Client: My target is TssE, a type VI secretion system baseplate subunit from Neisseriaceae. The site spans helices, nearby loops and a strand near the C-terminus.

Target: MDAALYEKLTGFYSDGLPLDGLPDGFQLVRSVLDNIQRILNSRSGSLKHLPDYGIPDLSMVYKNLPSSAHDLRYFMRKTLLKYEPRLRNLDIRLTESKDNIMVLCYQLECEIENAGAVVIDTYFMPEGTVSVKRSRA

Starting nanobody: EVQLVESGGRLVRTGGSLRLSCAASGSISSIDIMGWFRQAPGKEREVVALIDLAINLPWHADFVKGRFTISRDNAKNTVYLQMNSLKPEDTAVYYCAAYIDSTRSFYWGQGTQVTVSS

Predicted structure:
Amino acid sequence: MDAALYEKLTGFYSDGLPLDGLPDGFQLVRSVLDNIQRILNSRSGSLKHLPDYGIPDLSMVYKNLPSSAHDLRYFMRKTLLKYEPRLRNLDIRLTESKDNIMVLCYQLECEIENAGAVVIDTYFMPEGTVSVKRSRA
Amino acid sequence: EVQLVESGGRLVRTGGSLRLSCAASGSISSIDIMGWFRQAPGKEREVVALIDLAINLPWHADFVKGRFTISRDNAKNTVYLQMNSLKPEDTAVYYCAAYIDSTRSFYWGQGTQVTVSS
């Protein structure tokens, strides 16, 4: 059995790394969270063929607080479950920003198919960008 | 290029704790993942823990879950490995690694020796 065939059968390079270089579970969760961030940084109607891809304009959300914060939670849940099909469950809570009261924060309790539960913090910045991070303990 | 400098490896007793540090310098803006690998004498290098820097997503190998925790310093390009409940089989050279998605390539530190005595 030559070295190349052995590496294919064992799934490792000579230095013990997987053939794709990273663990499958890690890559799965990275892919899901990257897609969630992409969706949340999109605005509904900006894609002609996918008019419900993304969330409402954040300027309208800020103008209509506090009720708009609950509307945003509803729209987030709807667009995420539609356009990230690896999510099995999604619960969203409004949370407080400790450092900046102008930043809307939501905590997403996600169940990801074949990866289990993940808790994500989302930060809606005043300039309109959305940052997604895995929650710290 | 990326340079990685590990520190913190030493001799500890079974059940003890240790914290490893890895500082990255150079062309660090392209680094997507940092993490820790280890290599025991006569064994292949194996992944211990990884963290995606953009989304702050950690990952730990099953053989260290509950005992080791990877973390990072937001203000610095530094990652840590907190190692608790150490066992003799954790004895190895621990290498810091940086990974770049676009080139699918790793950068490696020189390693730091961890020795766990009975």
């Amino acid at each position: 059995m030559d070295a190349a065939l052995y590496e294919k059968l064992t799934g490792f390079y000579s230095d013990g790394l997987p053939l794709d270089g990273l663990p499958d579970g890690f890559q799965l969760v990275r892919s899901v969270l990257d897609n969630i961030q992409r969706i949340l940084n999109s605005r509904s109607g900006s894609l002609k063929h996918l008019p419900d891809y993304g969330i409402p304009d954040l300027s309208m959300v800020y103008k209509n607080l506090p009720s708009s914060a609950h509307d945003l939670r509803y729209f987030m849940r709807k667009t995420l479950l539609k356009y990230e099909p690896r999510l099995r469950n999604l619960d969203i809570r409004l949370t407080e920003s400790k450092d900046n009261i102008m930043v809307l924060c939501y905590q997403l309790e996600c169940e990801i198919e074949n990866a289990g539960a993940v808790v994500i913090d989302t930060y809606f910045m005043p300039e309109g960008t959305v940052s997604v991070k895995r929650s710290r303990a | 290029e990326v340079q990685l400098v590990e520190s913190g490896g030493r001799l500890v007793r079974t059940g003890g704790s240790l914290r490893l540090s890895c500082a990255a310098s150079g062309s660090i803006s392209s680094i997507d993942i940092m993490g820790w690998f280890r290599q025991a004498p006569g064994k292949e290098r194996e992944v211990v823990a990884l963290i995606d820097l953009a989304i702050n997503l950690p990952w730990h190998a099953d053989f260290v879950k509950g005992r080791f925790t990877i973390s990072r310093d937001n203000a610095k390009n530094t990652v840590y490995l907190q190692m608790n409940s150490l066992k003799p089989e954790d004895t190895a050279v621990y290498y810091c690694a940086a990974y770049i998605d676009s080139t699918r390539s790793f950068y490696w530190g020189q390693g730091t020796q961890v020795t766990v005595s009975s």

Consultant: All structures and binding outcomes here are computed, not measured. Numbering is sequential along each chain, without an antibody scheme. Each trial edits the working design, the best nanobody so far, and is compared with it.

Client: What do I33Q in CDR1 and L57W in CDR2 do?

Consultant: Computed binding drops sharply. Binder I33 originally rests against target L22, F26 and R30, and binder L57 against target F26, V29, R30 and R134. Added polarity or bulk may disrupt this packing, but the variant has no reliable pose to inspect.

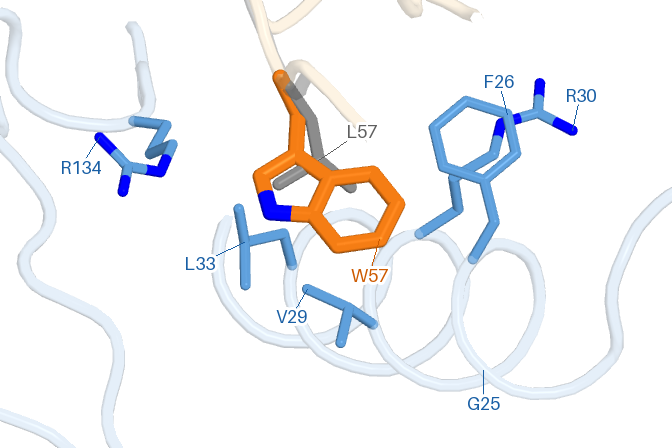
L57W is overlaid near target F26, V29 and R30, with the old side chain gray, the new orange and target residues blue. Here and below, any dashes link polar atoms that lie close in one sampled model; the description keeps to bonds found in a majority of the models.

Client: And L57N alone?

Consultant: It ranks far worse, with no dependable pose. Polar asparagine probably cannot replace leucine against the target's hydrophobic F26 and V29.

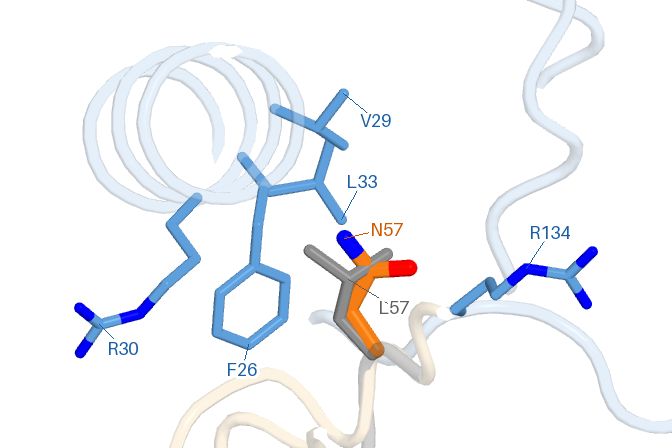
L57N is overlaid beside target F26 and V29.

Client: What about L57M with W59V, also in CDR2?

Consultant: The pair scores far below the working design. Binder W59 normally covers target P23 and F26, which valine may be too small to do. The new placement is uncertain, and neither edit is isolated.

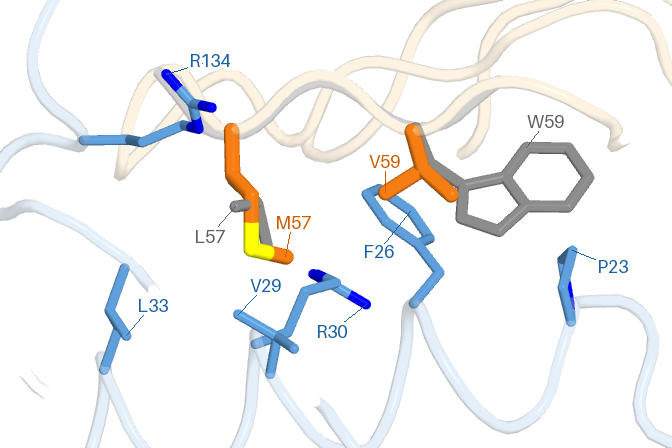
L57M and W59V are overlaid near target P23, F26 and V29.

Client: How do Y99W and F106Y in CDR3 fare?

Consultant: Computed binding goes up, and both enter the working design. The larger W99 keeps tyrosine's contact with target L22 and adds D20 and G21. Binder Y106, now bearing a hydroxyl, trades packing on target L17 for a hydrogen bond to the G21 backbone. Framework F37 also loses target L17. Either edit could supply the gain.

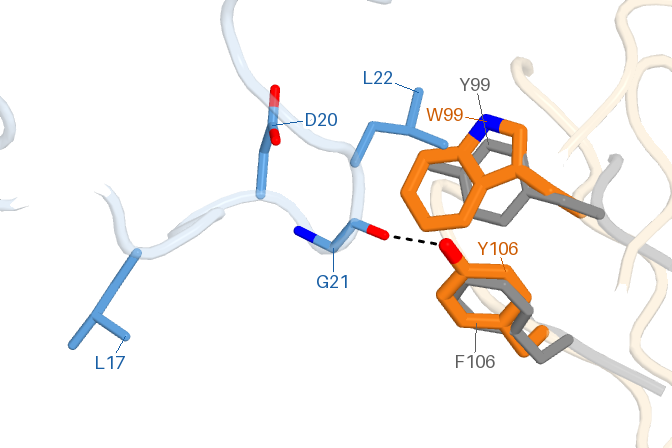
Y99W and F106Y appear with target L17, D20, G21 and L22.

Client: What happens with I33Y and CDR3's R104K?

Consultant: They are predicted to destabilize the complex greatly, leaving no trustworthy pose. Binder R104 only grazes target D20, so tyrosine crowding target L22, F26 and R30 seems the likelier cause, though the pairing leaves that open.

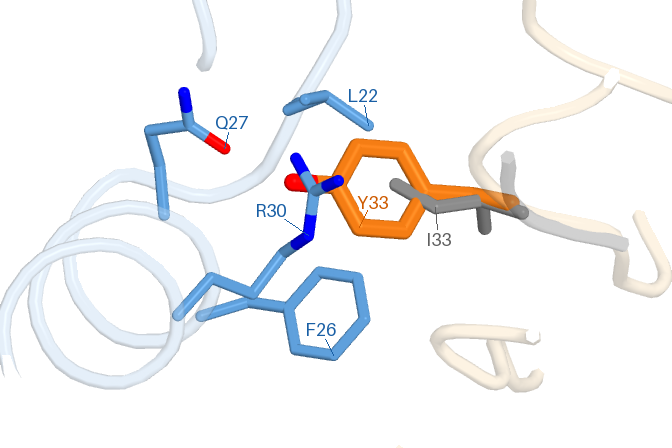
I33Y is overlaid beside target L22, F26 and R30.

Client: And L50I in CDR2?

Consultant: It ranks much worse. Both side chains contact target P23 and F26, but the binder shifts, bringing its R72 near the similarly positive target R136. Isoleucine's branching closer to the backbone may force that adjustment.

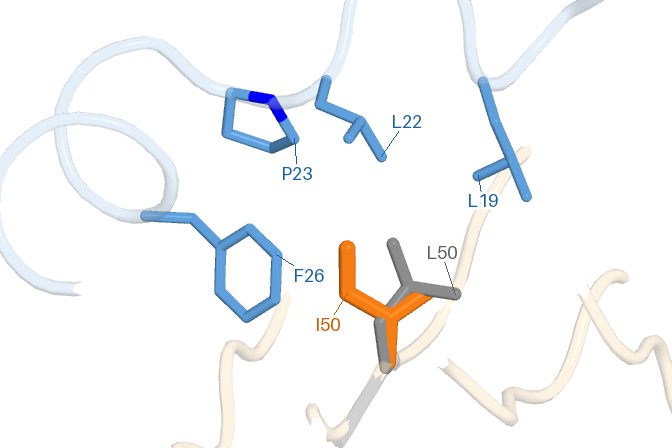
L50I is shown in the new pose with target P23 and F26.

Client: What about I33V with CDR2's N56D?

Consultant: This trial scores above the working design, so both edits stay. The smaller valine retains target L22, F26 and R30. Binder N56 skims target R134, while D56 skims both K133 and R134. Negative charge may suit those basic neighbors, but the credit cannot be divided.

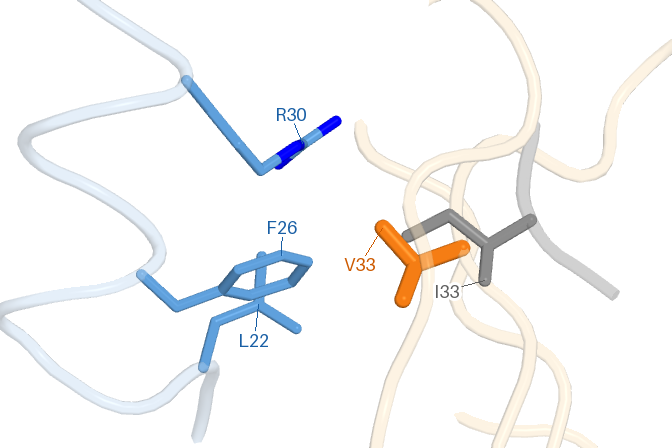
I33V appears with target L22, F26 and R30.

Client: What does D56S do?

Consultant: Computed binding goes down. Serine still brushes target R134 but loses K133, supporting the idea that aspartate's charge helps.

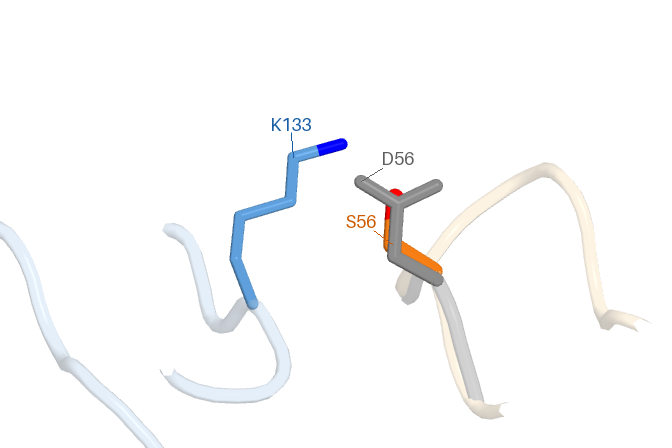
D56S is shown beside target K133.

Client: How about CDR2's D52E with Y106R?

Consultant: Together they rank far worse. Binder E52 preserves the salt bridge to target R30, but the longer acid approaches negative target D34. Binder R106 exchanges target L19 and G21 for a salt bridge to D15. The binder moves and, despite some new packing, loses its A54 backbone hydrogen bond to target K133. Either edit could be responsible.

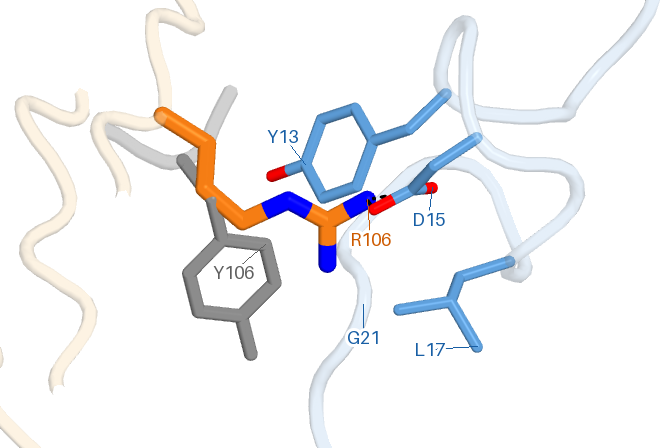
Y106R is shown in the new pose with target D15, L17 and G21.

Client: And A54D in CDR2 with D101F in CDR3?

Consultant: Computed binding falls steeply, and no convincing pose emerges. Beforehand, binder A54 bonds through its backbone to target K133, and binder D101 forms a salt bridge with target R30. Phenylalanine cannot form that bridge, which may contribute.

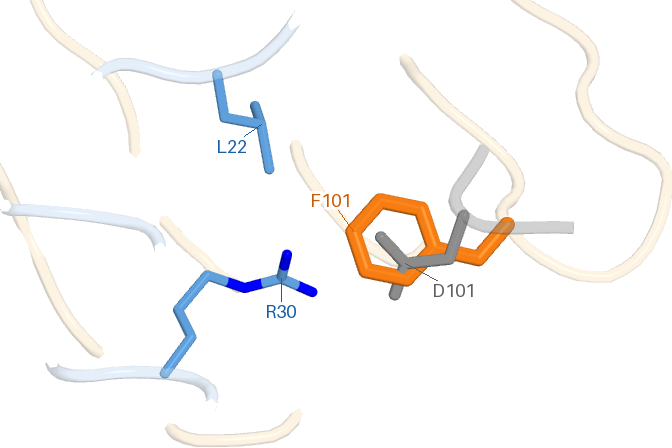
D101F is overlaid near target L22 and R30.

Client: What comes of V33Y with CDR2's I51N?

Consultant: They score far below the working design. Binder V33 sits against target L22, F26 and R30, whereas binder I51 hardly reaches target F26. The new contacts cannot be assigned confidently.

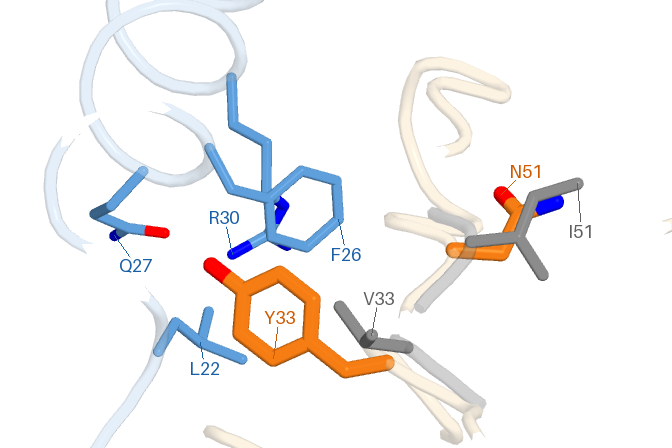
V33Y and I51N are overlaid near target L22, F26 and R30.

Client: And V33Y by itself?

Consultant: It too ranks far worse, again without a reliable pose. Tyrosine alone is therefore enough, probably because its ring overfills a space that accommodates valine or isoleucine.

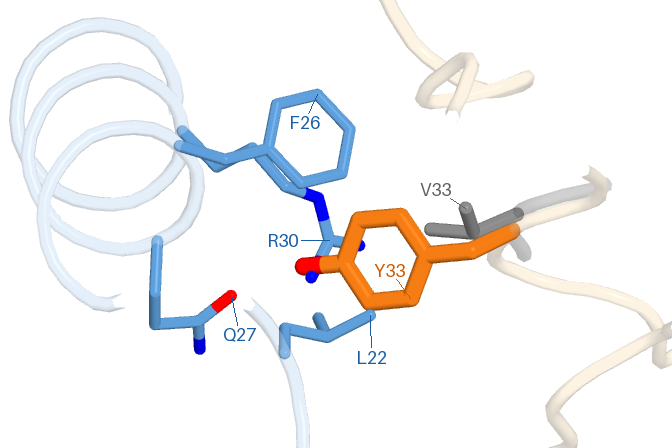
V33Y is overlaid beside target L22, F26, Q27 and R30.

Client: What about A54E with Y106H?

Consultant: The pair is predicted to destabilize the complex. Binder E54 keeps the backbone bond to target K133 and adds a hydrogen bond to Q37. Binder H106 lies against target Y13 and L17, giving up L19 and the G21 hydrogen bond. That loss may outweigh the new contacts, though neither edit is tested alone.

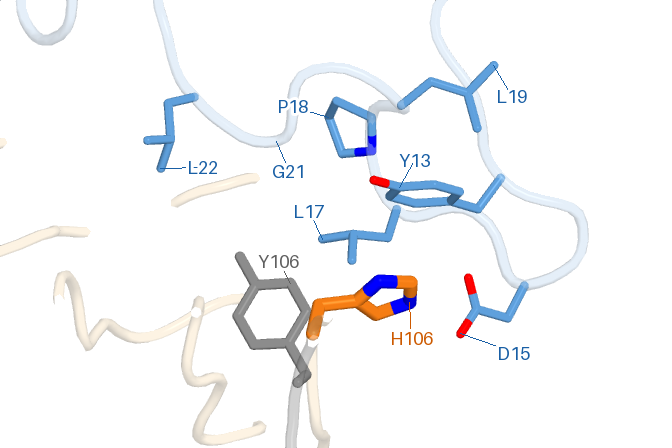
Y106H appears with target Y13, L17, L19 and G21.

Client: How does D32S in CDR1 do?

Consultant: Computed binding is essentially unchanged, so the working design keeps D32. Either residue only grazes target R30, suggesting a peripheral position. Binder L57 loses its packing on target R30 without evident cost.

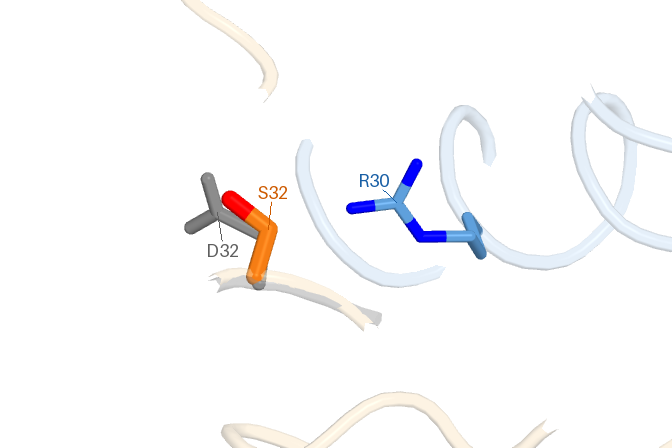
D32S is shown beside target R30.

Client: And I55L in CDR2?

Consultant: It is predicted to stabilize the complex and joins the working design. Leucine keeps the contact with target L33 and the backbone-to-backbone hydrogen bond with R134, while adding packing on R30 and V132. Its shape seems to fit better between helix and strand. Binder R104 also gains a hydrogen bond to the target's D20 backbone.

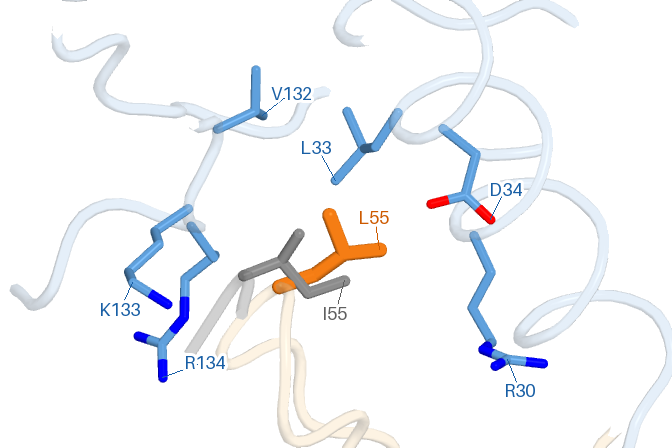
I55L appears with target R30, L33, V132 and R134.

Client: What does D101Y do?

Consultant: It scores far below the working design. The salt bridge to target R30 gives way to packing on L19, and the binder repositions. Its W99 gains loop contacts, but its V33 loses target L22 and its L57 loses target F26. The bridge probably helps hold the binder in place.

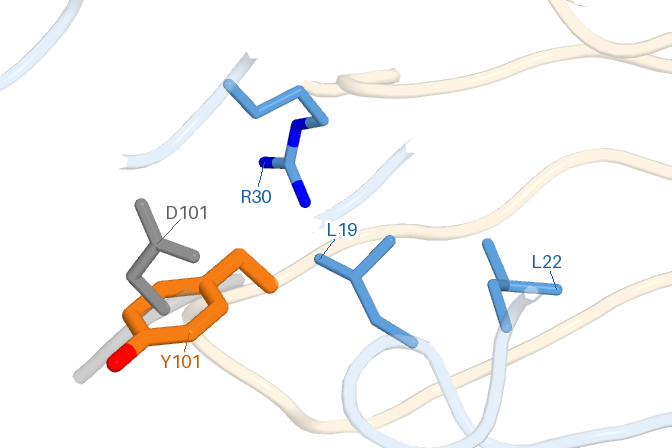
D101Y is shown with target L19, L22 and R30.

Client: What about CDR2's L53F with D101R?

Consultant: Computed binding goes down sharply. Binder position 53 only brushes target K133 either way. Binder R101 contacts target D15 and puts positive charge near R30, replacing attraction with likely repulsion. Binder W99 also loses target D20 and G21. The charge reversal is the more plausible cause.

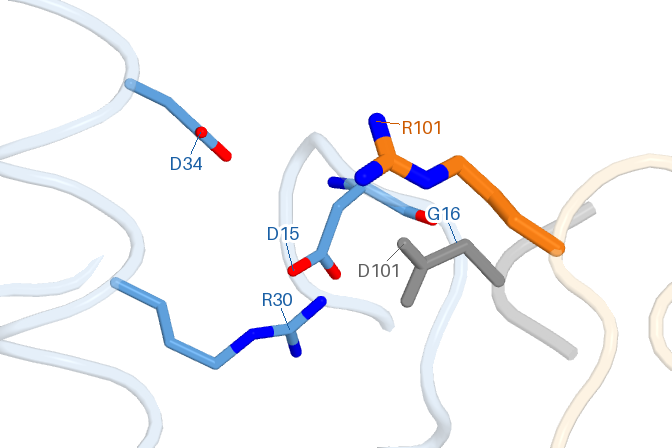
D101R is shown in the new pose with target D15 and R30.

Client: And D52Q with L57M?

Consultant: They rank much worse, with no credible placement. Glutamine removes a charge that pairs with target R30, while flexible methionine replaces a leucine nestled among target F26, V29, R30, L33 and R134. Both could matter.

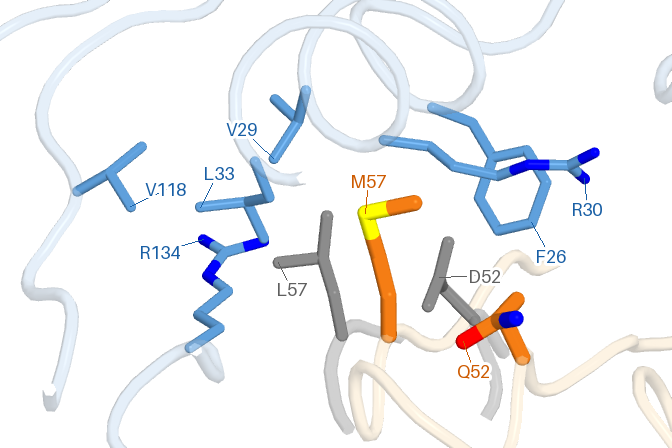
D52Q and L57M appear with target F26, V29, R30 and R134.

Client: Which design is best overall?

Consultant: The one carrying I33V, I55L, N56D, Y99W and F106Y. It ranks far better than the start, and its interface is confidently predicted.

Final nanobody: EVQLVESGGRLVRTGGSLRLSCAASGSISSIDVMGWFRQAPGKEREVVALIDLALDLPWHADFVKGRFTISRDNAKNTVYLQMNSLKPEDTAVYYCAAWIDSTRSYYWGQGTQVTVSS

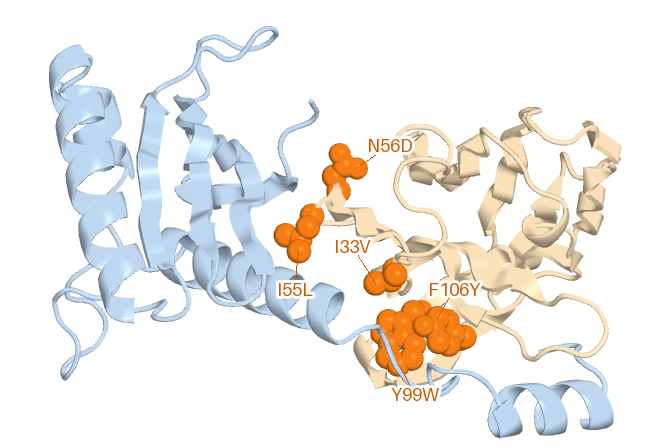
The final complex shows the target in pale blue and the binder in pale orange, with side chains that differ from the start as orange spheres.

Client: So what does this target want from a binder?

Consultant: The predictions favor closely fitted hydrophobic side chains around target F26 and its helix: a small aliphatic residue at binder position 33, leucines at 50, 55 and 57, and probably tryptophan at 59. Shape matters, since leucine outranks isoleucine at both 50 and 55.

They also favor aspartates at binder 52 and 101 to pair with target R30, and at 56, which forms a salt bridge with target R136 in the final model. The backbone at binder 54 and 55 holds target K133 and R134, while binder W99 and Y106 together cover the loop around target G21.

The edits to avoid are tyrosine at binder 33, asparagine at 57, and aromatic or positive replacements at 101. New contacts elsewhere are not predicted to compensate for disturbing this core.